# Mutating a minibinder against a Flavobacteriales DUF1800 protein

The target is a DUF1800 domain-containing protein from a Flavobacteriales bacterium.

Target sequence: MALIVLLLVAPGCRPEPDVSFELQGLEVTPGFATKDRLKTNEQWVAIVHTNLFQAGMPANDLYNAARVFESIGDQSIAREVLLSNFFNQPDLDLLTREEMLEDLDAFIDETYLRFYTRFPTQAERTFVREFVLNNPGMTPELVYMSFSLSDEYRYY

Starting minibinder: NIEAEKRRVLKQVFVDGLDEFSNEPYDLDDPEVGIEVLKKVTERNMKLYPEGSEPYKIAESILNAA

The two are predicted to dock like this:
Amino acid sequence: MALIVLLLVAPGCRPEPDVSFELQGLEVTPGFATKDRLKTNEQWVAIVHTNLFQAGMPANDLYNAARVFESIGDQSIAREVLLSNFFNQPDLDLLTREEMLEDLDAFIDETYLRFYTRFPTQAERTFVREFVLNNPGMTPELVYMSFSLSDEYRYY
Amino acid sequence: NIEAEKRRVLKQVFVDGLDEFSNEPYDLDDPEVGIEVLKKVTERNMKLYPEGSEPYKIAESILNAA
């Protein structure tokens, strides 16, 4: 039982130490650690780049993206600007809508795997399929933009 | 610009839909459960928007396909 006692080394409890511990009644940080966690702006842009281009973002480009967030201020607008820049790059290889529709269910499954690292539920698959079929303006570009902006993608 | 606005509305409704389905419990691979979840979430999504608005109509069209 000795090691367990050492956990109480928050010496004298009034101890301190632990910072994390020593504010046990006040700094109860474990509760905050269980809240939803957002990606940082740098994490988001780097992960989006990897999901779109399947290649790491050069460090200088990541620095420049961080400046966009600082320069614009409104993070929602900044994310839209950065996505627009990515989708305008000539090395981005997207399906056309016609190619997407050749096997729409496969496109949907691959999109969920790429962005969410899971398969869609049957309800999700039906929702996306019908949304794409009902709305000719839903292109692979707009689908990927939408997944990049979604809550599941922005949180861990 | 009408085309840019239509694109913006599609993106808004689609992202809202993705988020509402992401928050719904996993529906297992039972087709009957999947249909019920689709209807439940789609009806909830429609109510995010004013009745008769363009985003309302877009969301409603998914319910009619179910």

Every structure here was computed, and every verdict on binding came from a prediction of the interface, not a measurement.

## Round 1: lysine in place of Leu10

With lysine in place of Leu10, on the binder's first helix, predicted engagement of the target waned sharply. Leucine had rested against the target's Phe131, Asn135, Gly137 and Met138. Lysine lost Gly137, and contacts made by the binder's Tyr26 and Ile62 fell away too. A charge was probably costly beside the greasy phenylalanine and methionine, so the starting design remained the parent sequence.

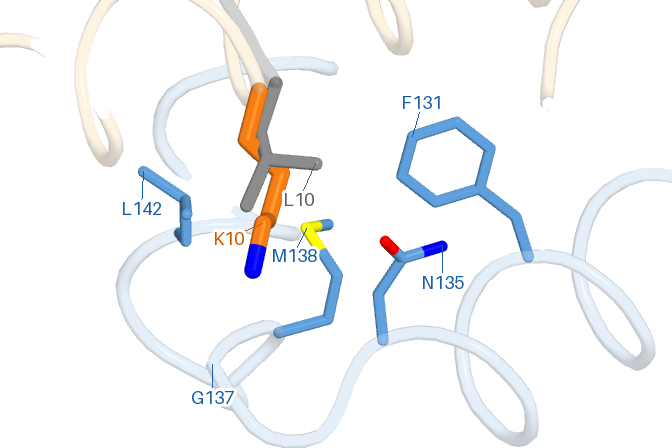
Lysine in place of Leu10 near target Phe131, Asn135 and Met138, with the old side chain gray, the new one orange and target residues blue. In every panel, a dashed line is a polar contact in that particular model; the text goes by what most predictions agree on, which may be fewer bonds.

## Round 2: arginine in place of Leu18

Arginine in place of Leu18 likely made the binder far looser and was discarded. This first-helix leucine had packed against the target's Ser146 and Phe147. The variant could not be placed reliably on the target, so its contacts were unknown. Presumably a long, charged side chain did not suit a spot that had held a compact hydrophobic one.

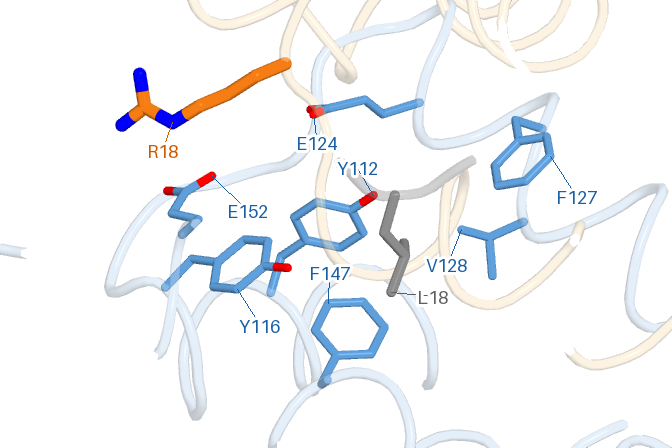
Arginine in place of Leu18, laid onto the earlier pose, near target Phe127, Phe147 and Glu152.

## Round 3: phenylalanine in place of Leu10

Given phenylalanine in place of Leu10, predicted binding dropped. The ring kept leucine's contacts with the target's Asn135, Gly137 and Met138 and reached Leu142, but lost Phe131. Being hydrophobic was apparently not enough in this sequence, perhaps because the larger side chain sat away from Phe131. Leucine stayed.

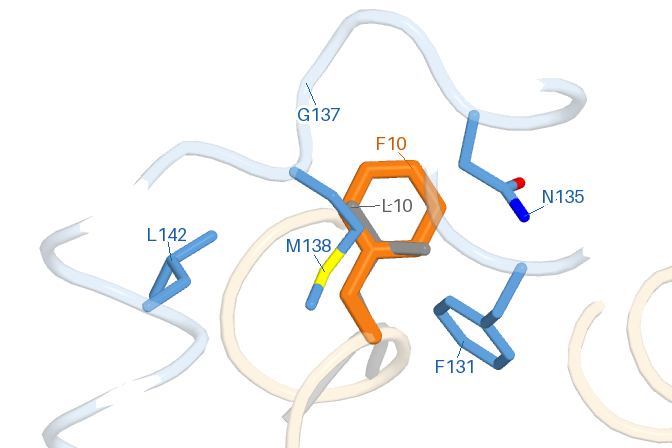
Phenylalanine in place of Leu10 near target Phe131, Met138 and Leu142, with the old binder laid onto the new pose.

## Round 4: glutamate in place of Pro31

Modelled engagement persisted essentially unchanged with glutamate in place of Pro31. Both residues, on the binder's second helix, only grazed the target's Gln122, so the new charge seemed to have little to gain or disturb. The mutation was not kept.

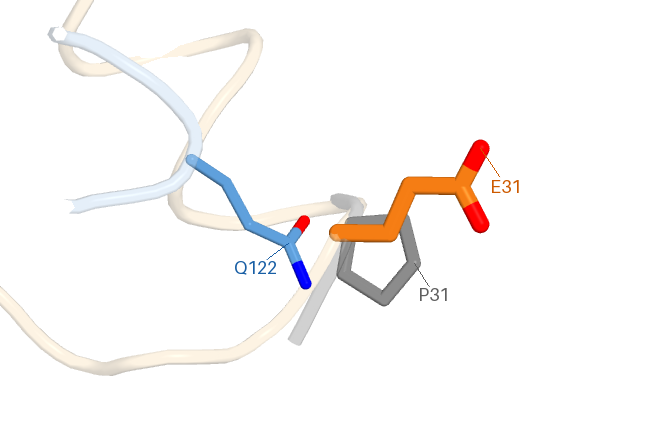
Glutamate in place of Pro31 beside target Gln122, with the old binder laid onto the new pose.

## Round 5: glycine in place of Lys11

Glycine in place of Lys11 likely made the binder tighter, and this variant became the parent sequence. The first-helix lysine had formed a salt bridge with the target's Glu80 and lain against Leu142 and Leu149, whereas glycine merely brushed Leu142 and Ser146.

The gains came elsewhere. The binder's Leu18 moved from target Ser146 to Ser150, and its loop residue Leu28 settled against Thr121 and made a main-chain hydrogen bond with Gln122, while Tyr26 and Val37 lost their contacts with Thr121 and Ala123. Removing the long side chain may have let the binder seat better, outweighing both the salt bridge and glycine's usual cost to a helix.

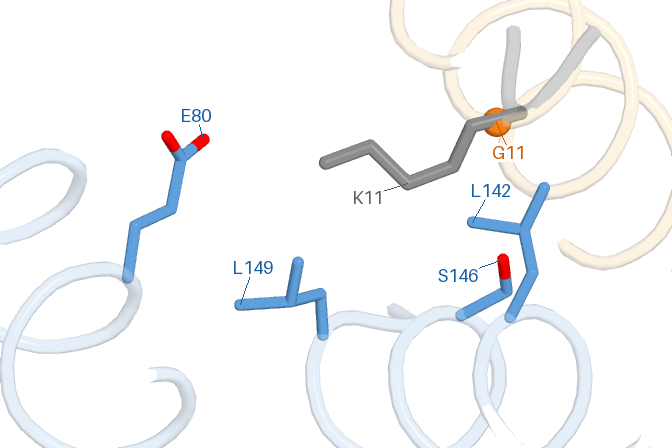
Glycine in place of Lys11, with target Glu80, Leu142, Ser146 and Leu149.

## Round 6: leucine in place of Phe21

With leucine in place of Phe21, computed binding fell. Both first-helix side chains touched the target's Ala123, Glu124 and Phe127, but leucine offered no flat aromatic face. The binder's Leu28 lost its packing on Thr121 and its bond to Gln122, with binder Asp27 taking up those partners, and Leu18 left Ser150. The ring may have helped hold this end of the interface in position, and it was retained.

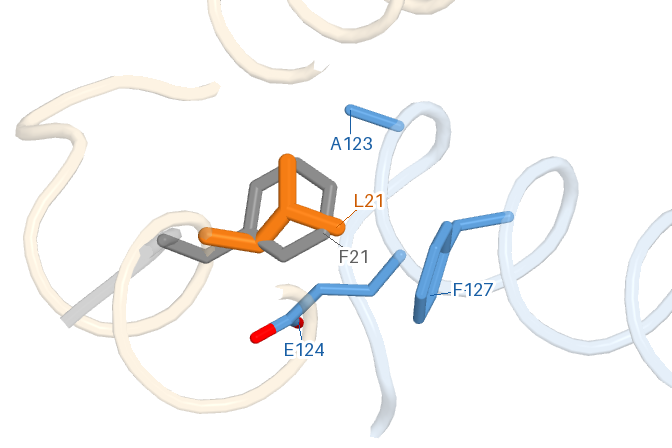
Leucine in place of Phe21 against target Ala123, Glu124 and Phe127.

## Round 7: isoleucine in place of Leu38

Predicted engagement held steady with isoleucine in place of Leu38. On the second helix, either isomer lay against the target's Phe127, Glu130 and Phe131, suggesting that branching mattered little here. The neighboring binder residue Val37 picked up Phe127 without evident benefit, and the parent sequence stood.

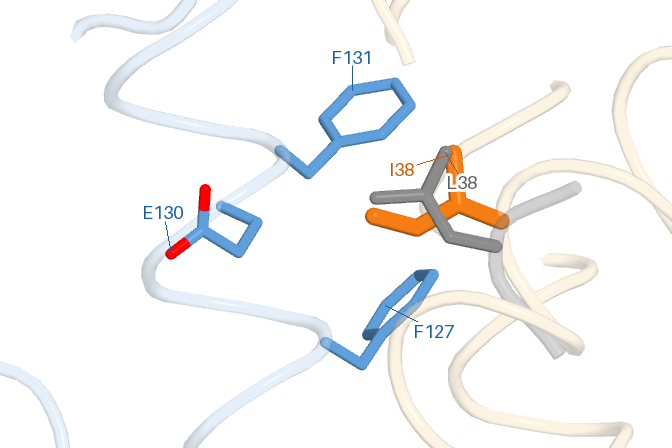
Isoleucine in place of Leu38 against target Phe127, Glu130 and Phe131.

## Round 8: tyrosine in place of Asn23

Tyrosine in place of Asn23 likely left the binder neither tighter nor looser. Like the first-helix asparagine, tyrosine hydrogen-bonded to the target's Asp151, and it also packed against that residue, while the binder's Leu18 lost Ser150. Either polar side chain seemed adequate, and asparagine stayed.

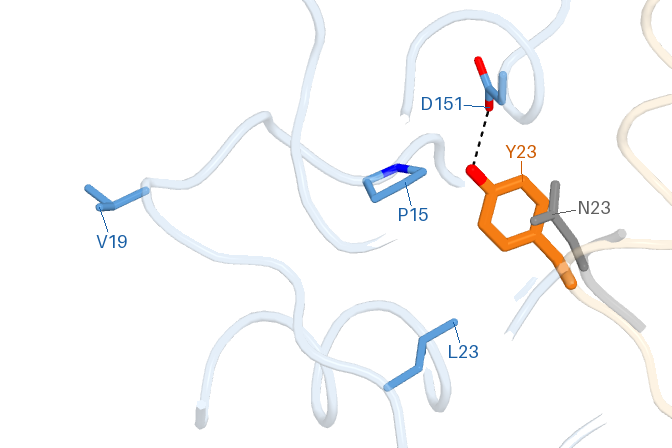
Tyrosine in place of Asn23, with target Pro15, Val19, Leu23 and Asp151.

## Round 9: phenylalanine in place of Leu10, alongside Gly11

Given phenylalanine in place of Leu10, now in the Gly11 parent sequence, predicted binding stayed level. This time the ring kept all of leucine's target partners, including Phe131, and added Leu142, which the binder's Arg7 gave up. Binder Leu18 also gained Phe127 and Ser146. The neighboring glycine may have made room for the ring, which would explain why a mutation that hurt in round 3 was tolerated here. It was not adopted.

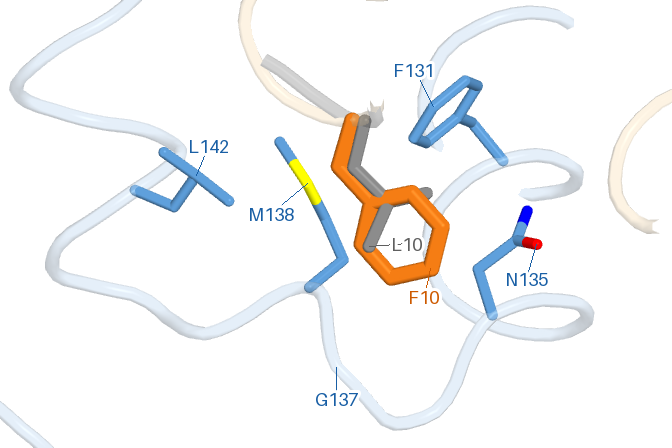
Phenylalanine in place of Leu10 in the Gly11 binder, near target Phe131, Met138 and Leu142.

## Round 10: methionine in place of Gly34

Modelled engagement weakened greatly with methionine in place of Gly34. This second-helix glycine had only skimmed the target's Ala123, Thr126 and Phe127. Methionine packed against Thr126, but the binder shifted, losing the Leu28 bond to Gln122, the Val33 contact with Ala123 and the Leu18 contact with Ser150. What looked like space to fill was probably a close approach between helices, and glycine stayed.

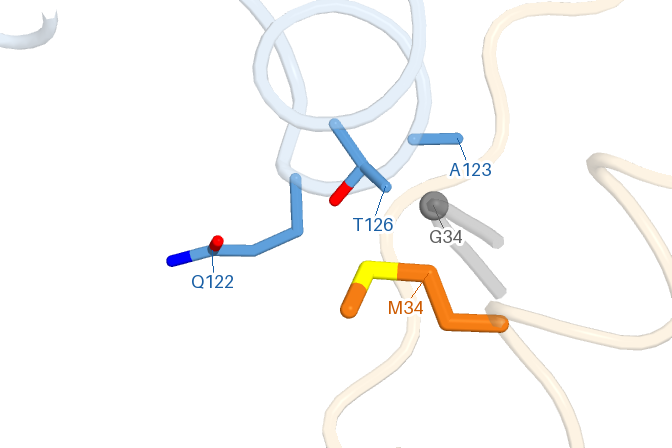
Methionine in place of Gly34 near target Gln122, Ala123 and Thr126, with the old binder laid onto the new pose.

## Round 11: leucine in place of Gly34

Leucine in place of Gly34 likely made the binder much looser than the parent sequence. It pressed on the target's Gln122 and Ala123, and again the pose moved. The binder's Leu28 lost its Thr121 packing and Gln122 bond, and new contacts from its Leu10 and Leu18 did not compensate. With both a flexible and a branched side chain faring badly, bulk seemed the problem, so glycine was kept.

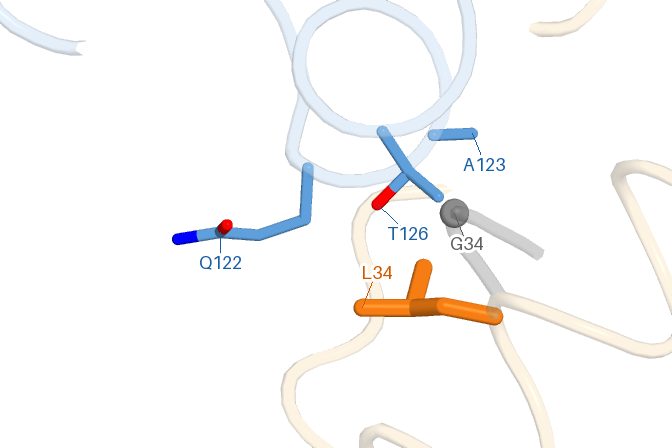
Leucine in place of Gly34 near target Gln122, Ala123 and Thr126, with the old binder laid onto the new pose.

## Round 12: phenylalanine in place of Leu28

With phenylalanine in place of Leu28, computed binding hardly moved. In the binder's loop, the ring stayed against the target's Thr121 and extended to target Glu27, Val28 and Thr29. A hydrogen bond from the binder's backbone to Thr121 disappeared, but the main-chain bonds with Gln122 and Ala123 survived. Those may have mattered more than extra side-chain contact, and leucine remained.

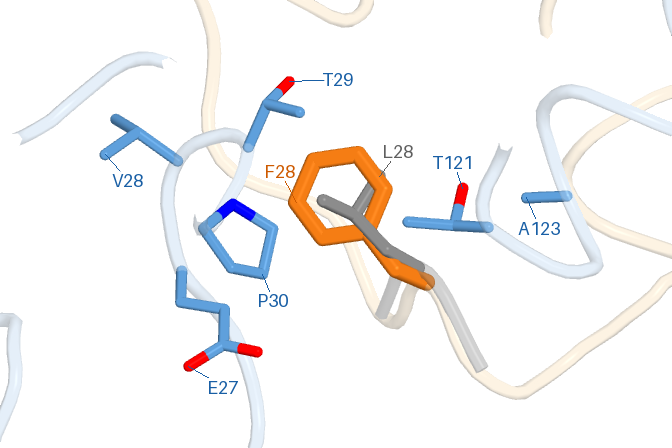
Phenylalanine in place of Leu28, with target Glu27, Val28, Thr29, Thr121 and Ala123.

## Round 13: asparagine in place of Val15

Predicted engagement was about the same with asparagine in place of Val15. This first-helix position traded packing against the target's Ser146 for a hydrogen bond to its backbone, while binder Leu18 moved from Ser150 to Ser146. The new bond may only have repaid the cost of taking an amide out of water. Valine stayed.

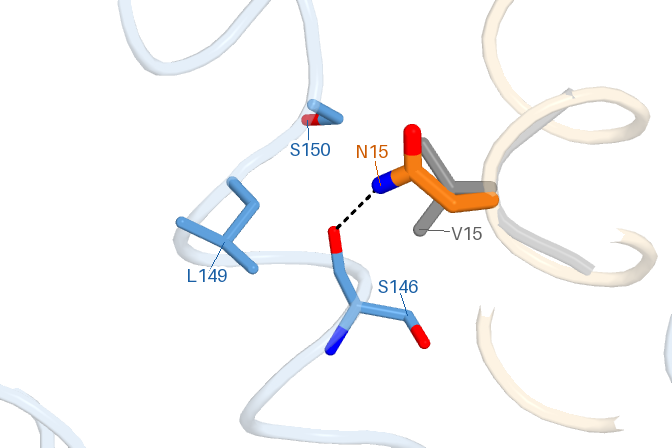
Asparagine in place of Val15 near target Ser146, Leu149 and Ser150.

## Round 14: methionine in place of Phe21

Methionine in place of Phe21 likely loosened the binder severely and was rejected. It still touched the target's Ala123, Glu124 and Phe127, but as in round 6, binder Leu28 lost its Thr121 packing and Gln122 bond, and Leu18 left Ser150. Both results suggested a preference for a rigid aromatic ring, although the contacts did not explain why methionine fared worse than leucine.

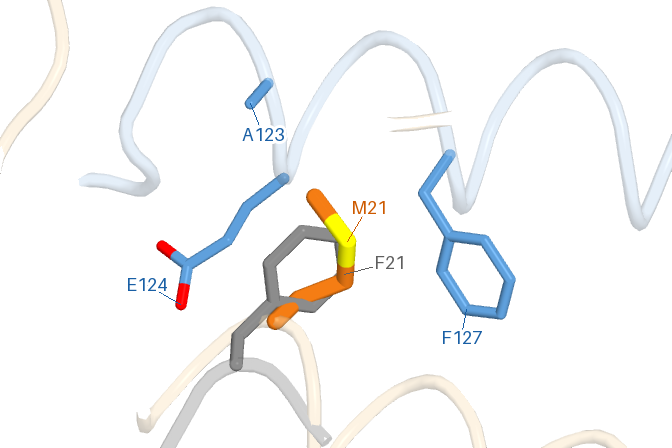
Methionine in place of Phe21 against target Ala123, Glu124 and Phe127.

## Round 15: tryptophan in place of Ser22

Given tryptophan in place of Ser22, predicted binding rose, and the variant became the new parent sequence. This first-helix serine had hydrogen-bonded to the target's Glu152 in the starting design, but only grazed it in the Gly11 binder. Tryptophan spread across target Lys35, Asp151, Glu152 and Tyr155, leaving the binder's other contacts intact. Its broad ring probably covered surface that serine could not reach, since even charged residues offer carbon chains to pack against.

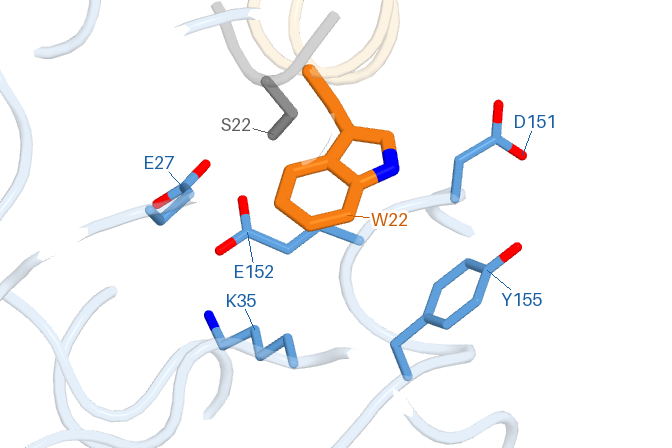
Tryptophan in place of Ser22 against target Lys35, Asp151, Glu152 and Tyr155.

## Round 16: glutamine in place of Leu28

Modelled engagement persisted at about the same level with glutamine in place of Leu28. Glutamine preserved the packing against the target's Thr121 and the main-chain bonds with Gln122 and Ala123, and added a hydrogen bond to Thr121. As in round 12, this loop position seemed to work mainly through its backbone. The mutation was not carried forward.

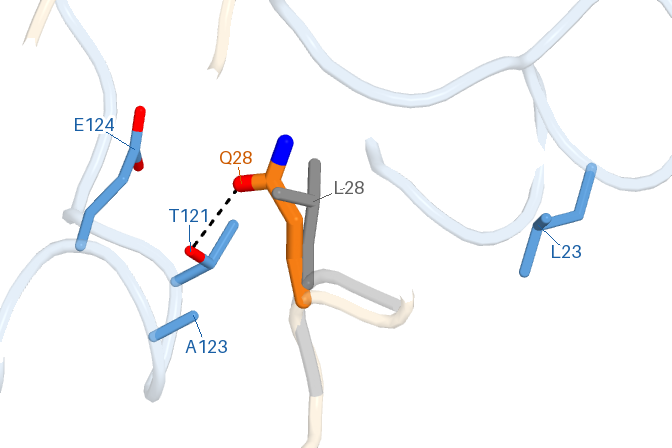
Glutamine in place of Leu28, with target Leu23, Thr121, Ala123 and Glu124.

## Round 17: glutamate in place of Leu38

Glutamate in place of Leu38 likely made the binder neither stronger nor weaker. It lay against the target's Phe127 and Phe131 as leucine had, while binder Leu10 gained Leu142 and Ala65 lost Asn134. A charge beside aromatic rings can be costly, but perhaps glutamate's carbon chain did the packing while its tip stayed in water. Leucine was retained.

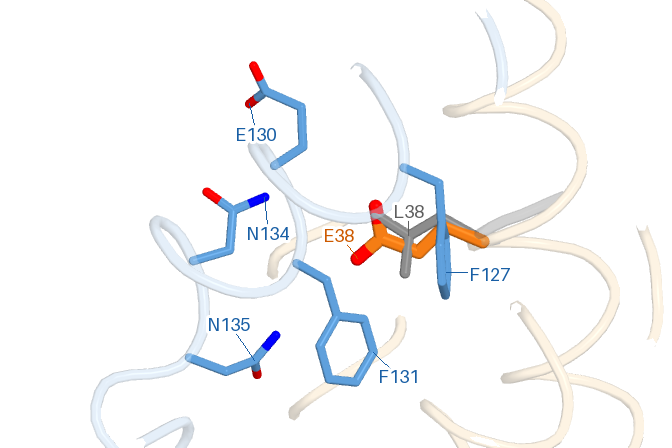
Glutamate in place of Leu38 near target Phe127, Glu130 and Phe131.

## Round 18: proline in place of Ala65

With proline in place of Ala65, computed binding stayed level. Proline kept alanine's packing against the target's Asn134 but lost the backbone hydrogen bond to it. At the tip of the third helix, that bond probably contributed little, and proline had little helix left to disrupt. Alanine stayed.

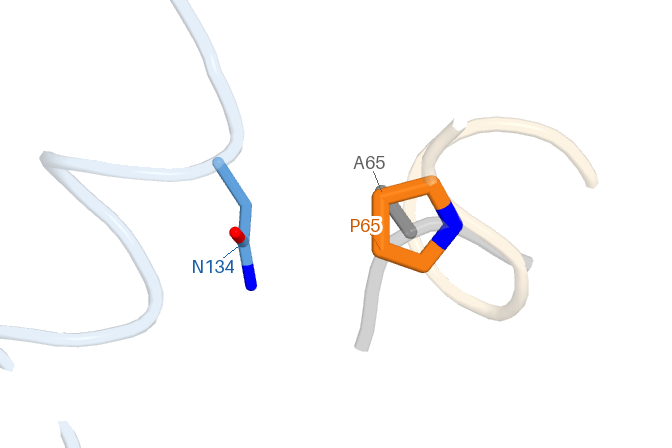
Proline in place of Ala65 beside target Asn134.

## Round 19: phenylalanine in place of Tyr26

Predicted engagement was essentially unaltered by phenylalanine in place of Tyr26. Neither ring made lasting contact with the target from this binder loop, so the hydroxyl apparently had no role in the interface. The parent sequence was left as it was.

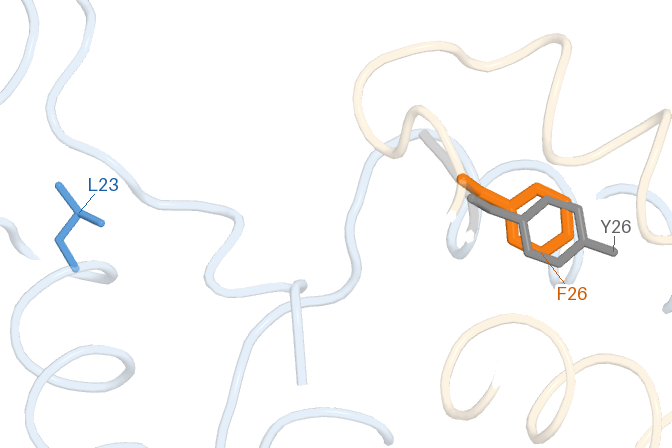
Phenylalanine in place of Tyr26, with target Leu23.

## The final design and what the predictions favor

The best design carried glycine in place of Lys11 and tryptophan in place of Ser22. It had a confidently modelled interface and was predicted to bind far better than the starting minibinder.

Final sequence: NIEAEKRRVLGQVFVDGLDEFWNEPYDLDDPEVGIEVLKKVTERNMKLYPEGSEPYKIAESILNAA

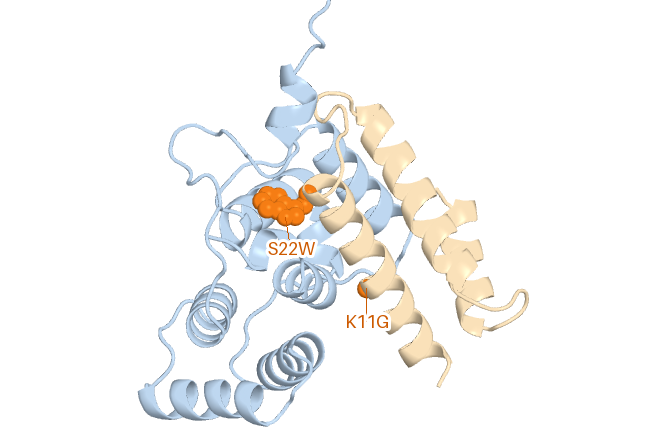
The final complex, with the target pale blue, the binder pale orange and the mutated positions 11 and 22 as orange spheres.

The predictions favored a first helix that laid hydrophobic side chains along the target's Phe127, Phe131 and Phe147. The binder's Phe14 sat at the center of that patch, although it was never mutated. Around it, the favored residues were leucine at position 10 (or phenylalanine when Gly11 was present), leucine at 18 and an aromatic ring at 21. Tryptophan at 22 extended the interface toward target Lys35 and Tyr155.

Glycine was favored at binder positions 11 and 34, probably because it allowed a close approach. Position 28 bonded to target Gln122 and Ala123 through its backbone and accepted varied side chains, while positions 15, 23, 26, 31, 38 and 65 tolerated the mutations tried without gaining from them.

The predictions argued against a positive charge at binder position 10 or 18, a non-aromatic replacement for Phe21, and bulk at position 34.